Side-chain swaps in a minibinder against a YCII-related protein

The target is a YCII-related domain-containing protein from Actinomycetes, possibly a single domain of it.

Target sequence: MYVIVFRYQAPLETVDSLKEAHYTHPEGVFAQGLAQVAGPLEPRRGGVVLAEGPREAVEAAVAADPFVTSGAATAEILCFRPTWRRGGADAGSS

Starting minibinder, 90 residues: SNYSPKELDFIKALEAFKKGLEAFFQKASDPEQRAQLEGSLASLQAYVAGIRAGDYSEIPAVRKFSPEAKRAVIKIYKEIIAIIKKKLAQ

The site on the target centres on two stretches, Tyr8 to Leu18 and Ala63 to Thr74, joined by the His25 to Glu27 loop and Arg45. Every structure here is predicted, and every binding outcome is computed rather than measured. Each candidate is made from the best design so far, called the reference, and compared with it.

The first candidate combines L44K and A72E. Binder Leu44, in helix 2, rests against target Ser70, while binder Ala72, in helix 4, has no steady target contact. The pair is a predicted loss for binding. No reliable pose emerges. A charge at position 44 may be costly to bury, but neither swap is isolated.

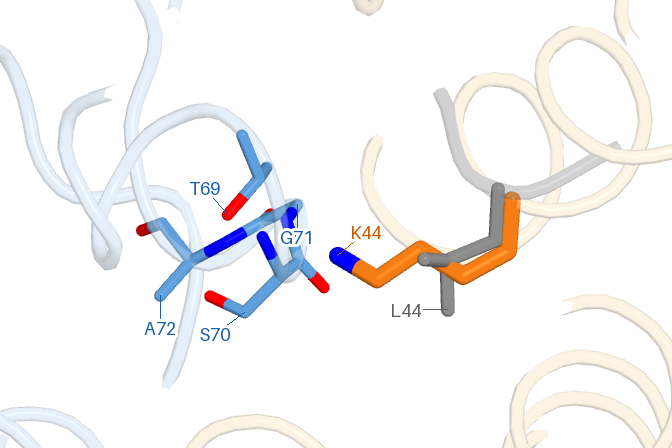
L44K laid onto the reference pose near target Thr69 to Ala72, with the old side chain gray, the new one orange and target residues blue. In every panel, a dashed line is a polar contact in that particular model; the text counts only contacts that most of the models share.

Next come A13P and L44F. Binder Ala13, in helix 1, touches target Pro66, and Leu44 touches target Ser70. The variant's predicted affinity decreases. It cannot be placed with confidence; proline could strain the helix, or phenylalanine could crowd the interface.

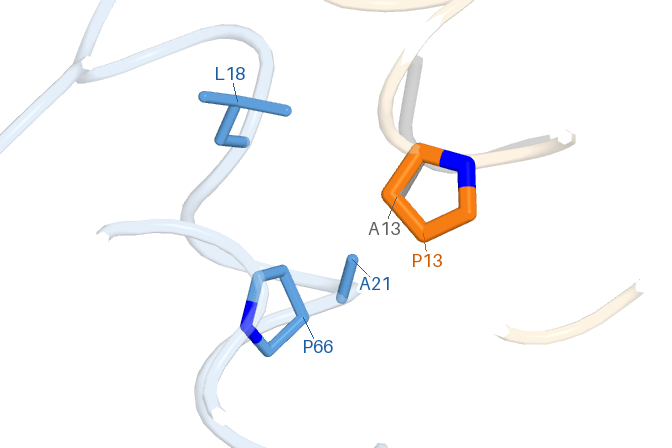
A13P beside target Leu18, Ala21 and Pro66.

L44F alone replaces the same leucine against target Ser70. Were the binder to take it on, the expected result would be a loss of binding. The pose is again uncertain, so this swap does harm without the proline. A large nonpolar ring probably fits poorly here.

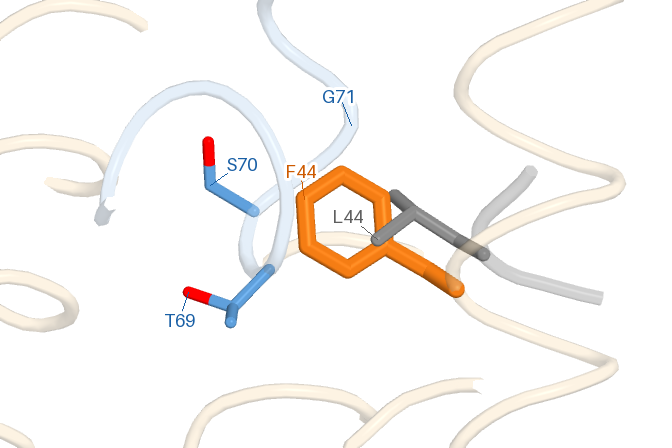
L44F beside target Thr69, Ser70 and Gly71.

D9R and F24N change Asp9 in binder helix 1, which lies on target Pro26, and Phe24 in a binder loop, which lies on target Pro11. With both in place, the binder is predicted to outperform the reference, and both are carried forward. Arg9 and Asn24 keep the same partners, while binder Ser43 loses its hydrogen bond to target Gln9 and binder Ala61 leaves target Ala64. These contacts do not explain the gain, and neither swap can be credited alone.

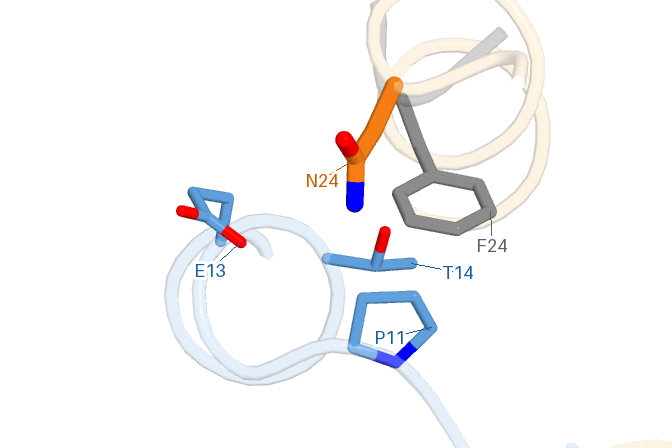
F24N beside target Pro11, Glu13 and Thr14.

L44H replaces the helix 2 leucine, which in this reference sits against target Gly71. When it is introduced, the modelled complex is far tighter, and the candidate becomes the reference. His44 keeps that contact and hydrogen-bonds to the backbone of target Ser70. Elsewhere, binder Ser40 trades its hydrogen bond to target Gly71 for one to Gln9, binder Ser43 regains target Gln9, binder Arg9 reaches target His25, and binder Leu21 eases off target Thr14. Histidine probably suits this exposed backbone because it offers a polar group that leucine and phenylalanine lack, without lysine's length and full charge.

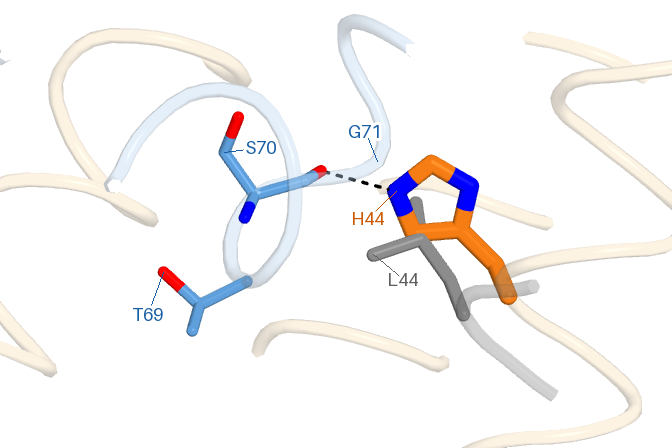
L44H beside target Thr69, Ser70 and Gly71.

S40R alters Ser40 in binder helix 2, which lies against target Gln9 and shares a backbone hydrogen bond with it. The swap is a large predicted loss for binding. No dependable pose is found, perhaps because arginine needs much more room than serine occupies.

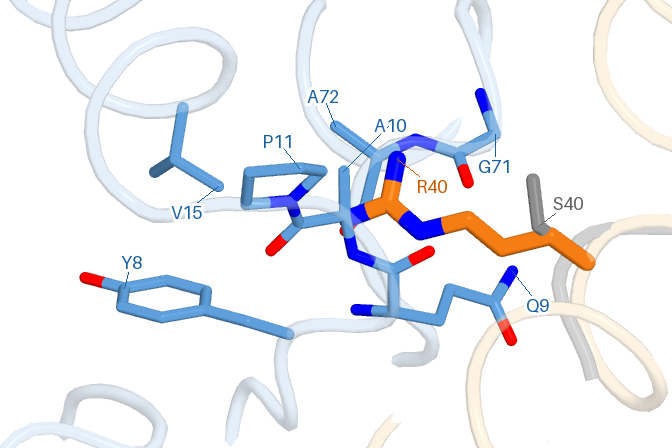
S40R laid onto the reference pose near target Tyr8 to Pro11, Gly71 and Ala72.

F25P changes binder Phe25, a loop residue with no steady target contact. The variant's computed affinity increases, and the swap is kept. Pro25 only grazes target Pro11, but binder Asn24 gains a hydrogen bond to target Thr14 and binder Gln26 settles onto Pro11. Proline restricts the backbone, so it may hold the loop in a shape that helps its neighbours engage.

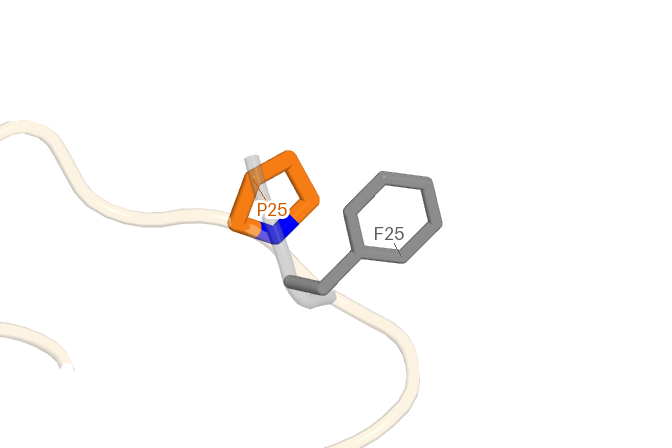
F25P, with no target residue close enough to draw.

K6S replaces Lys6 in binder helix 1, the salt-bridge partner of target Glu27. Were the binder to adopt it, predicted binding would stay about the same, so the reference stands. Ser6 makes no steady contact, suggesting that the bridge adds little, as is common for charges exposed to water.

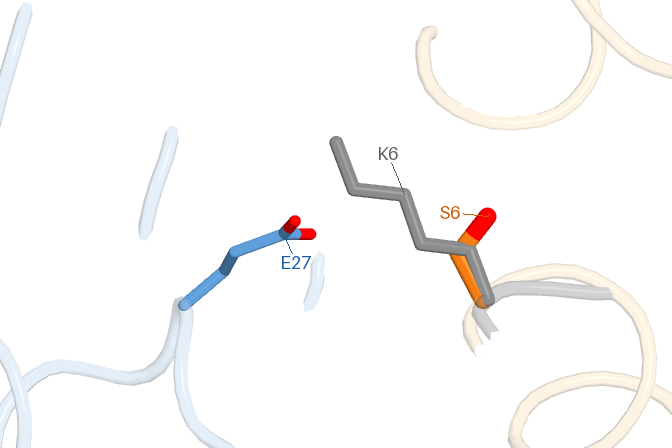
K6S beside target Glu27.

A13P now comes with G39N. Binder Ala13 brushes target Leu18, Pro66 and Ser70, and Gly39 in binder helix 2 brushes target Gln9. With both in place, the binder roughly matches the reference in the prediction, and neither is kept. Pro13 rests on target Pro66 and Asn39 on target Gln9. Binder Leu14 gains target Ser70, while binder Arg9 loses target His25 and binder Ser40 loses its backbone bond to Gln9. These changes may cancel out, and proline appears tolerable in this setting.

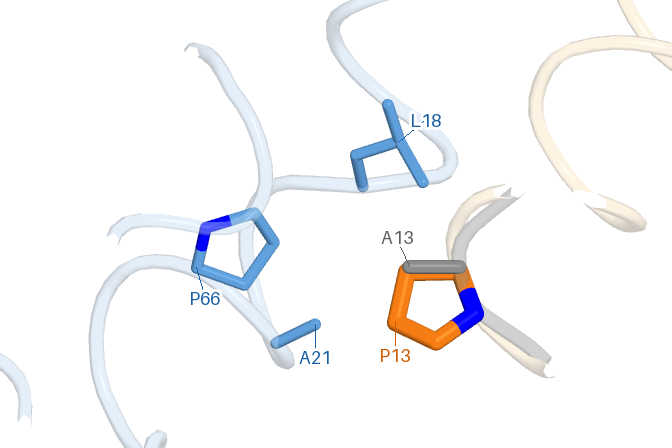
A13P near target Leu18, Ala21 and Pro66.

E58D shortens binder Glu58, a loop residue in faint contact with target Ala63. When it is introduced, the modelled complex is about as tight as before, and the reference holds. Asp58 has no steady partner, which suggests a peripheral position.

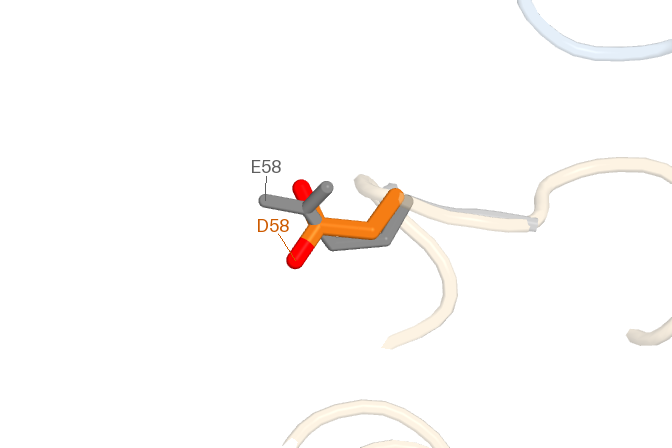
E58D, with no target residue near enough to show.

N24Y replaces the binder loop asparagine that touches target Pro11 and hydrogen-bonds to target Thr14. The swap is predicted to be binding-neutral and is set aside. Tyr24 lies against target Pro11 and Glu13, so added packing may offset the missing hydrogen bond.

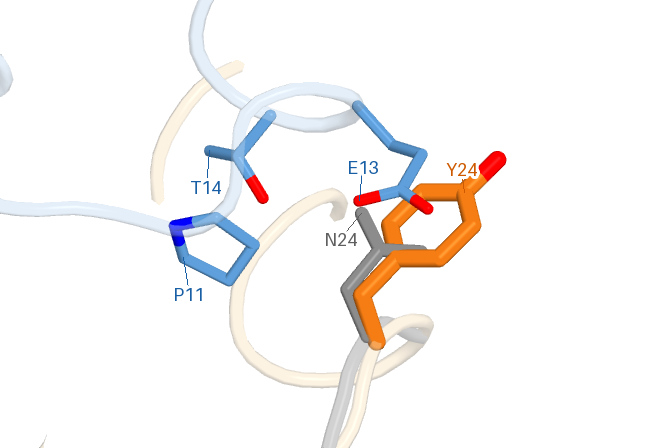
N24Y beside target Pro11, Glu13 and Thr14.

S40H changes the binder serine that packs against target Gln9 and shares a backbone bond with it. The variant's predicted affinity falls sharply. As with arginine, no trustworthy pose results. Two different bulky side chains faring alike points to a shortage of space.

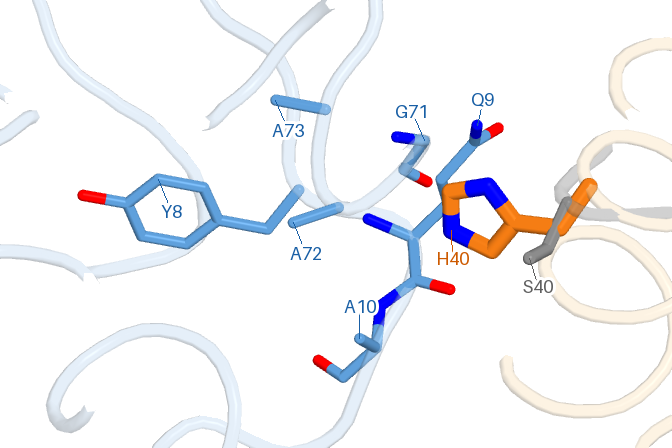
S40H laid onto the reference pose near target Tyr8 to Ala10 and Gly71 to Ala73.

I59Q alters binder Ile59, a loop residue that skims target Thr69. Were the binder to take it on, no real change in binding would be expected, and the reference stays. Gln59 packs more fully against that threonine, but the added contact brings no evident benefit.

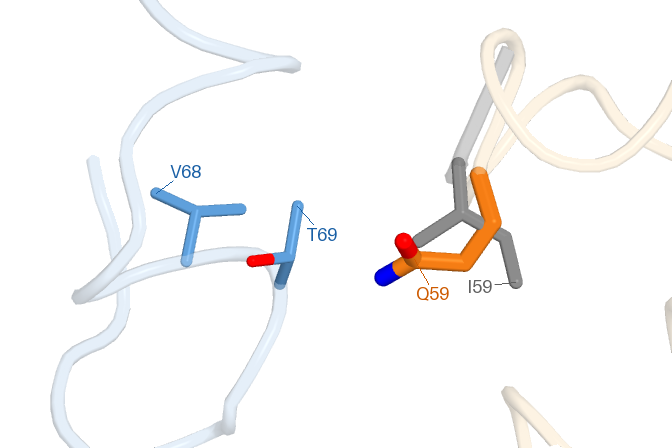
I59Q beside target Val68 and Thr69.

E32V replaces Glu32 in binder helix 2, which lies against target Arg45 and forms a salt bridge with it. With valine in place, the binder is computed to be about level with the reference, which is retained. Val32 hardly reaches the arginine, so this bridge also seems dispensable.

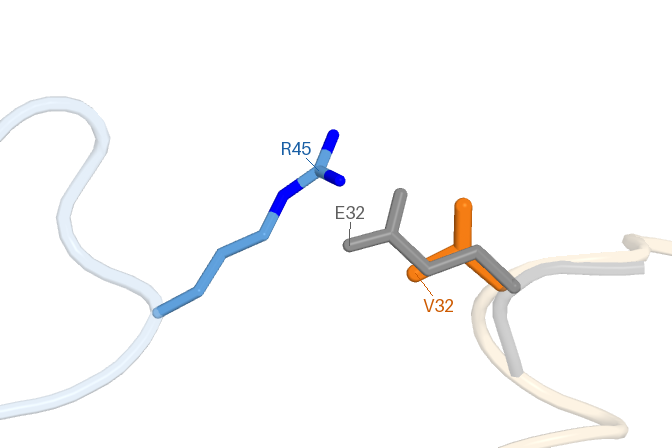
E32V beside target Arg45.

A13I enlarges the binder alanine that lightly touches target Leu18, Pro66 and Ser70. When it is introduced, the complex is essentially no different in predicted strength, and alanine stays. Ile13 leans on target Pro66, as proline does, suggesting that there is room here but little to gain by filling it.

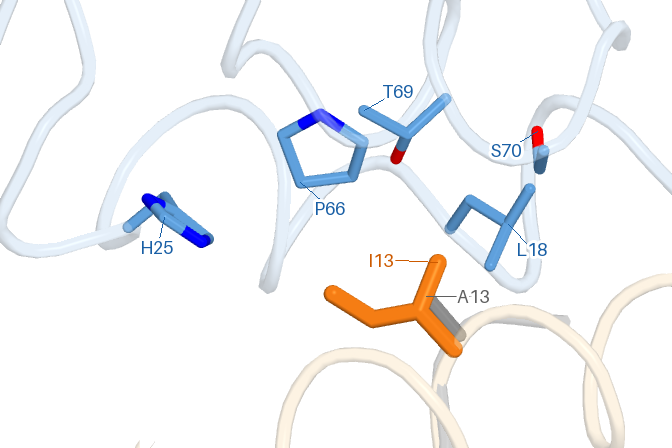
A13I among target Leu18, His25, Pro66, Thr69 and Ser70.

F17Q changes Phe17 in binder helix 1, whose ring contacts target Ala10, Thr14, Leu18, Ser70, Gly71 and Ala72. The variant's computed affinity drops steeply. The binder takes a different pose, with Gln17 against target Glu13 and hydrogen-bonded to target Thr14. The ring probably anchors the binder across both main stretches of the site, a job that a flexible polar amide does poorly.

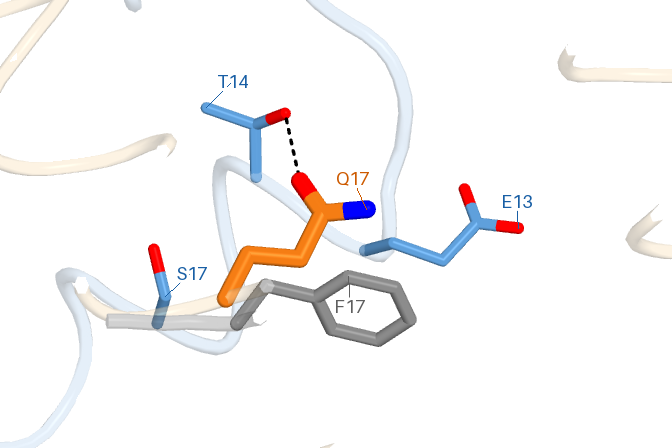
F17Q, with the old binder laid onto the new pose, near target Glu13, Thr14 and Ser17.

A16M and L21E both fall in binder helix 1. Ala16 grazes target Ser17 and Leu18, and Leu21 grazes target Ala10, Pro11 and Thr14. The variant's predicted affinity is maintained, and the pair is not adopted. Met16 touches the same residues just as lightly, while Glu21 packs against target Thr14 and hydrogen-bonds to it. That bond may only repay the cost of stripping water from glutamate, though the swaps are not separated.

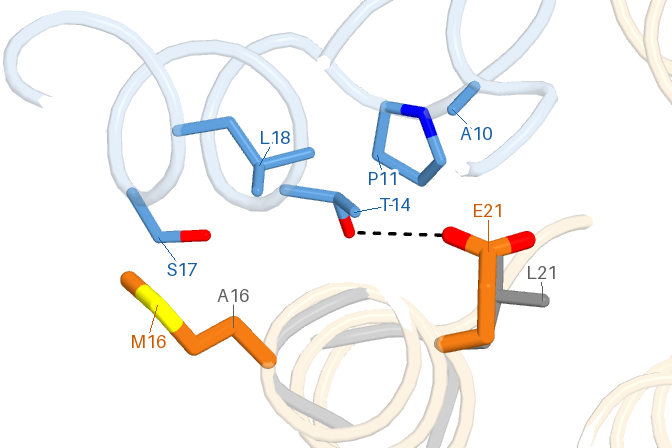
L21E and A16M near target Ala10, Pro11, Thr14, Ser17 and Leu18.

The best design overall carries D9R, F24N, F25P and L44H. It is predicted to bind far better than the start, and its interface is modelled with confidence.

Final sequence: SNYSPKELRFIKALEAFKKGLEANPQKASDPEQRAQLEGSLASHQAYVAGIRAGDYSEIPAVRKFSPEAKRAVIKIYKEIIAIIKKKLAQ

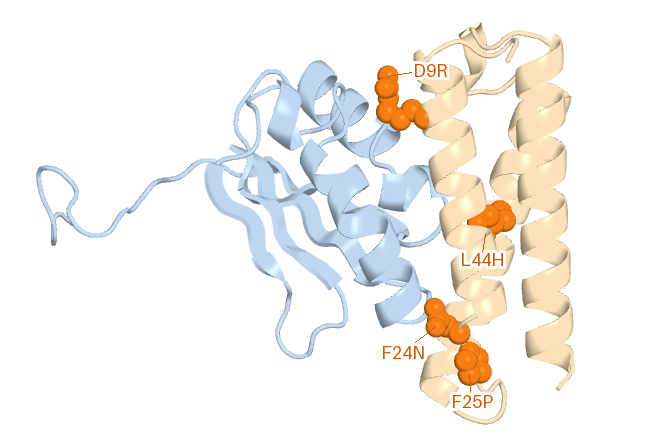
The whole final complex, with the target pale blue, the binder pale orange and side chains that differ from the start as orange spheres.

The predictions favor a binder built around three positions: an aromatic anchor, Phe17, spanning the two stretches of the site; a small residue, Ser40, against target Gln9; and a compact polar ring, His44, bonded to the backbone of target Ser70. They also favor proline at binder position 25, probably to present the loop to target Pro11 and Thr14. Binder Gln36, Tyr47 and Tyr77 hydrogen-bond to the backbone of target Tyr8, Val68 and Thr69 respectively, though no candidate tests their worth.

Binder positions 6, 13, 16, 21, 24, 32, 39, 58 and 59 appear tolerant, some judged only in paired swaps, and either salt bridge can go singly at little predicted cost. The changes to avoid are bulk at position 40, a polar amide in place of the ring at 17, and phenylalanine or possibly lysine at 44.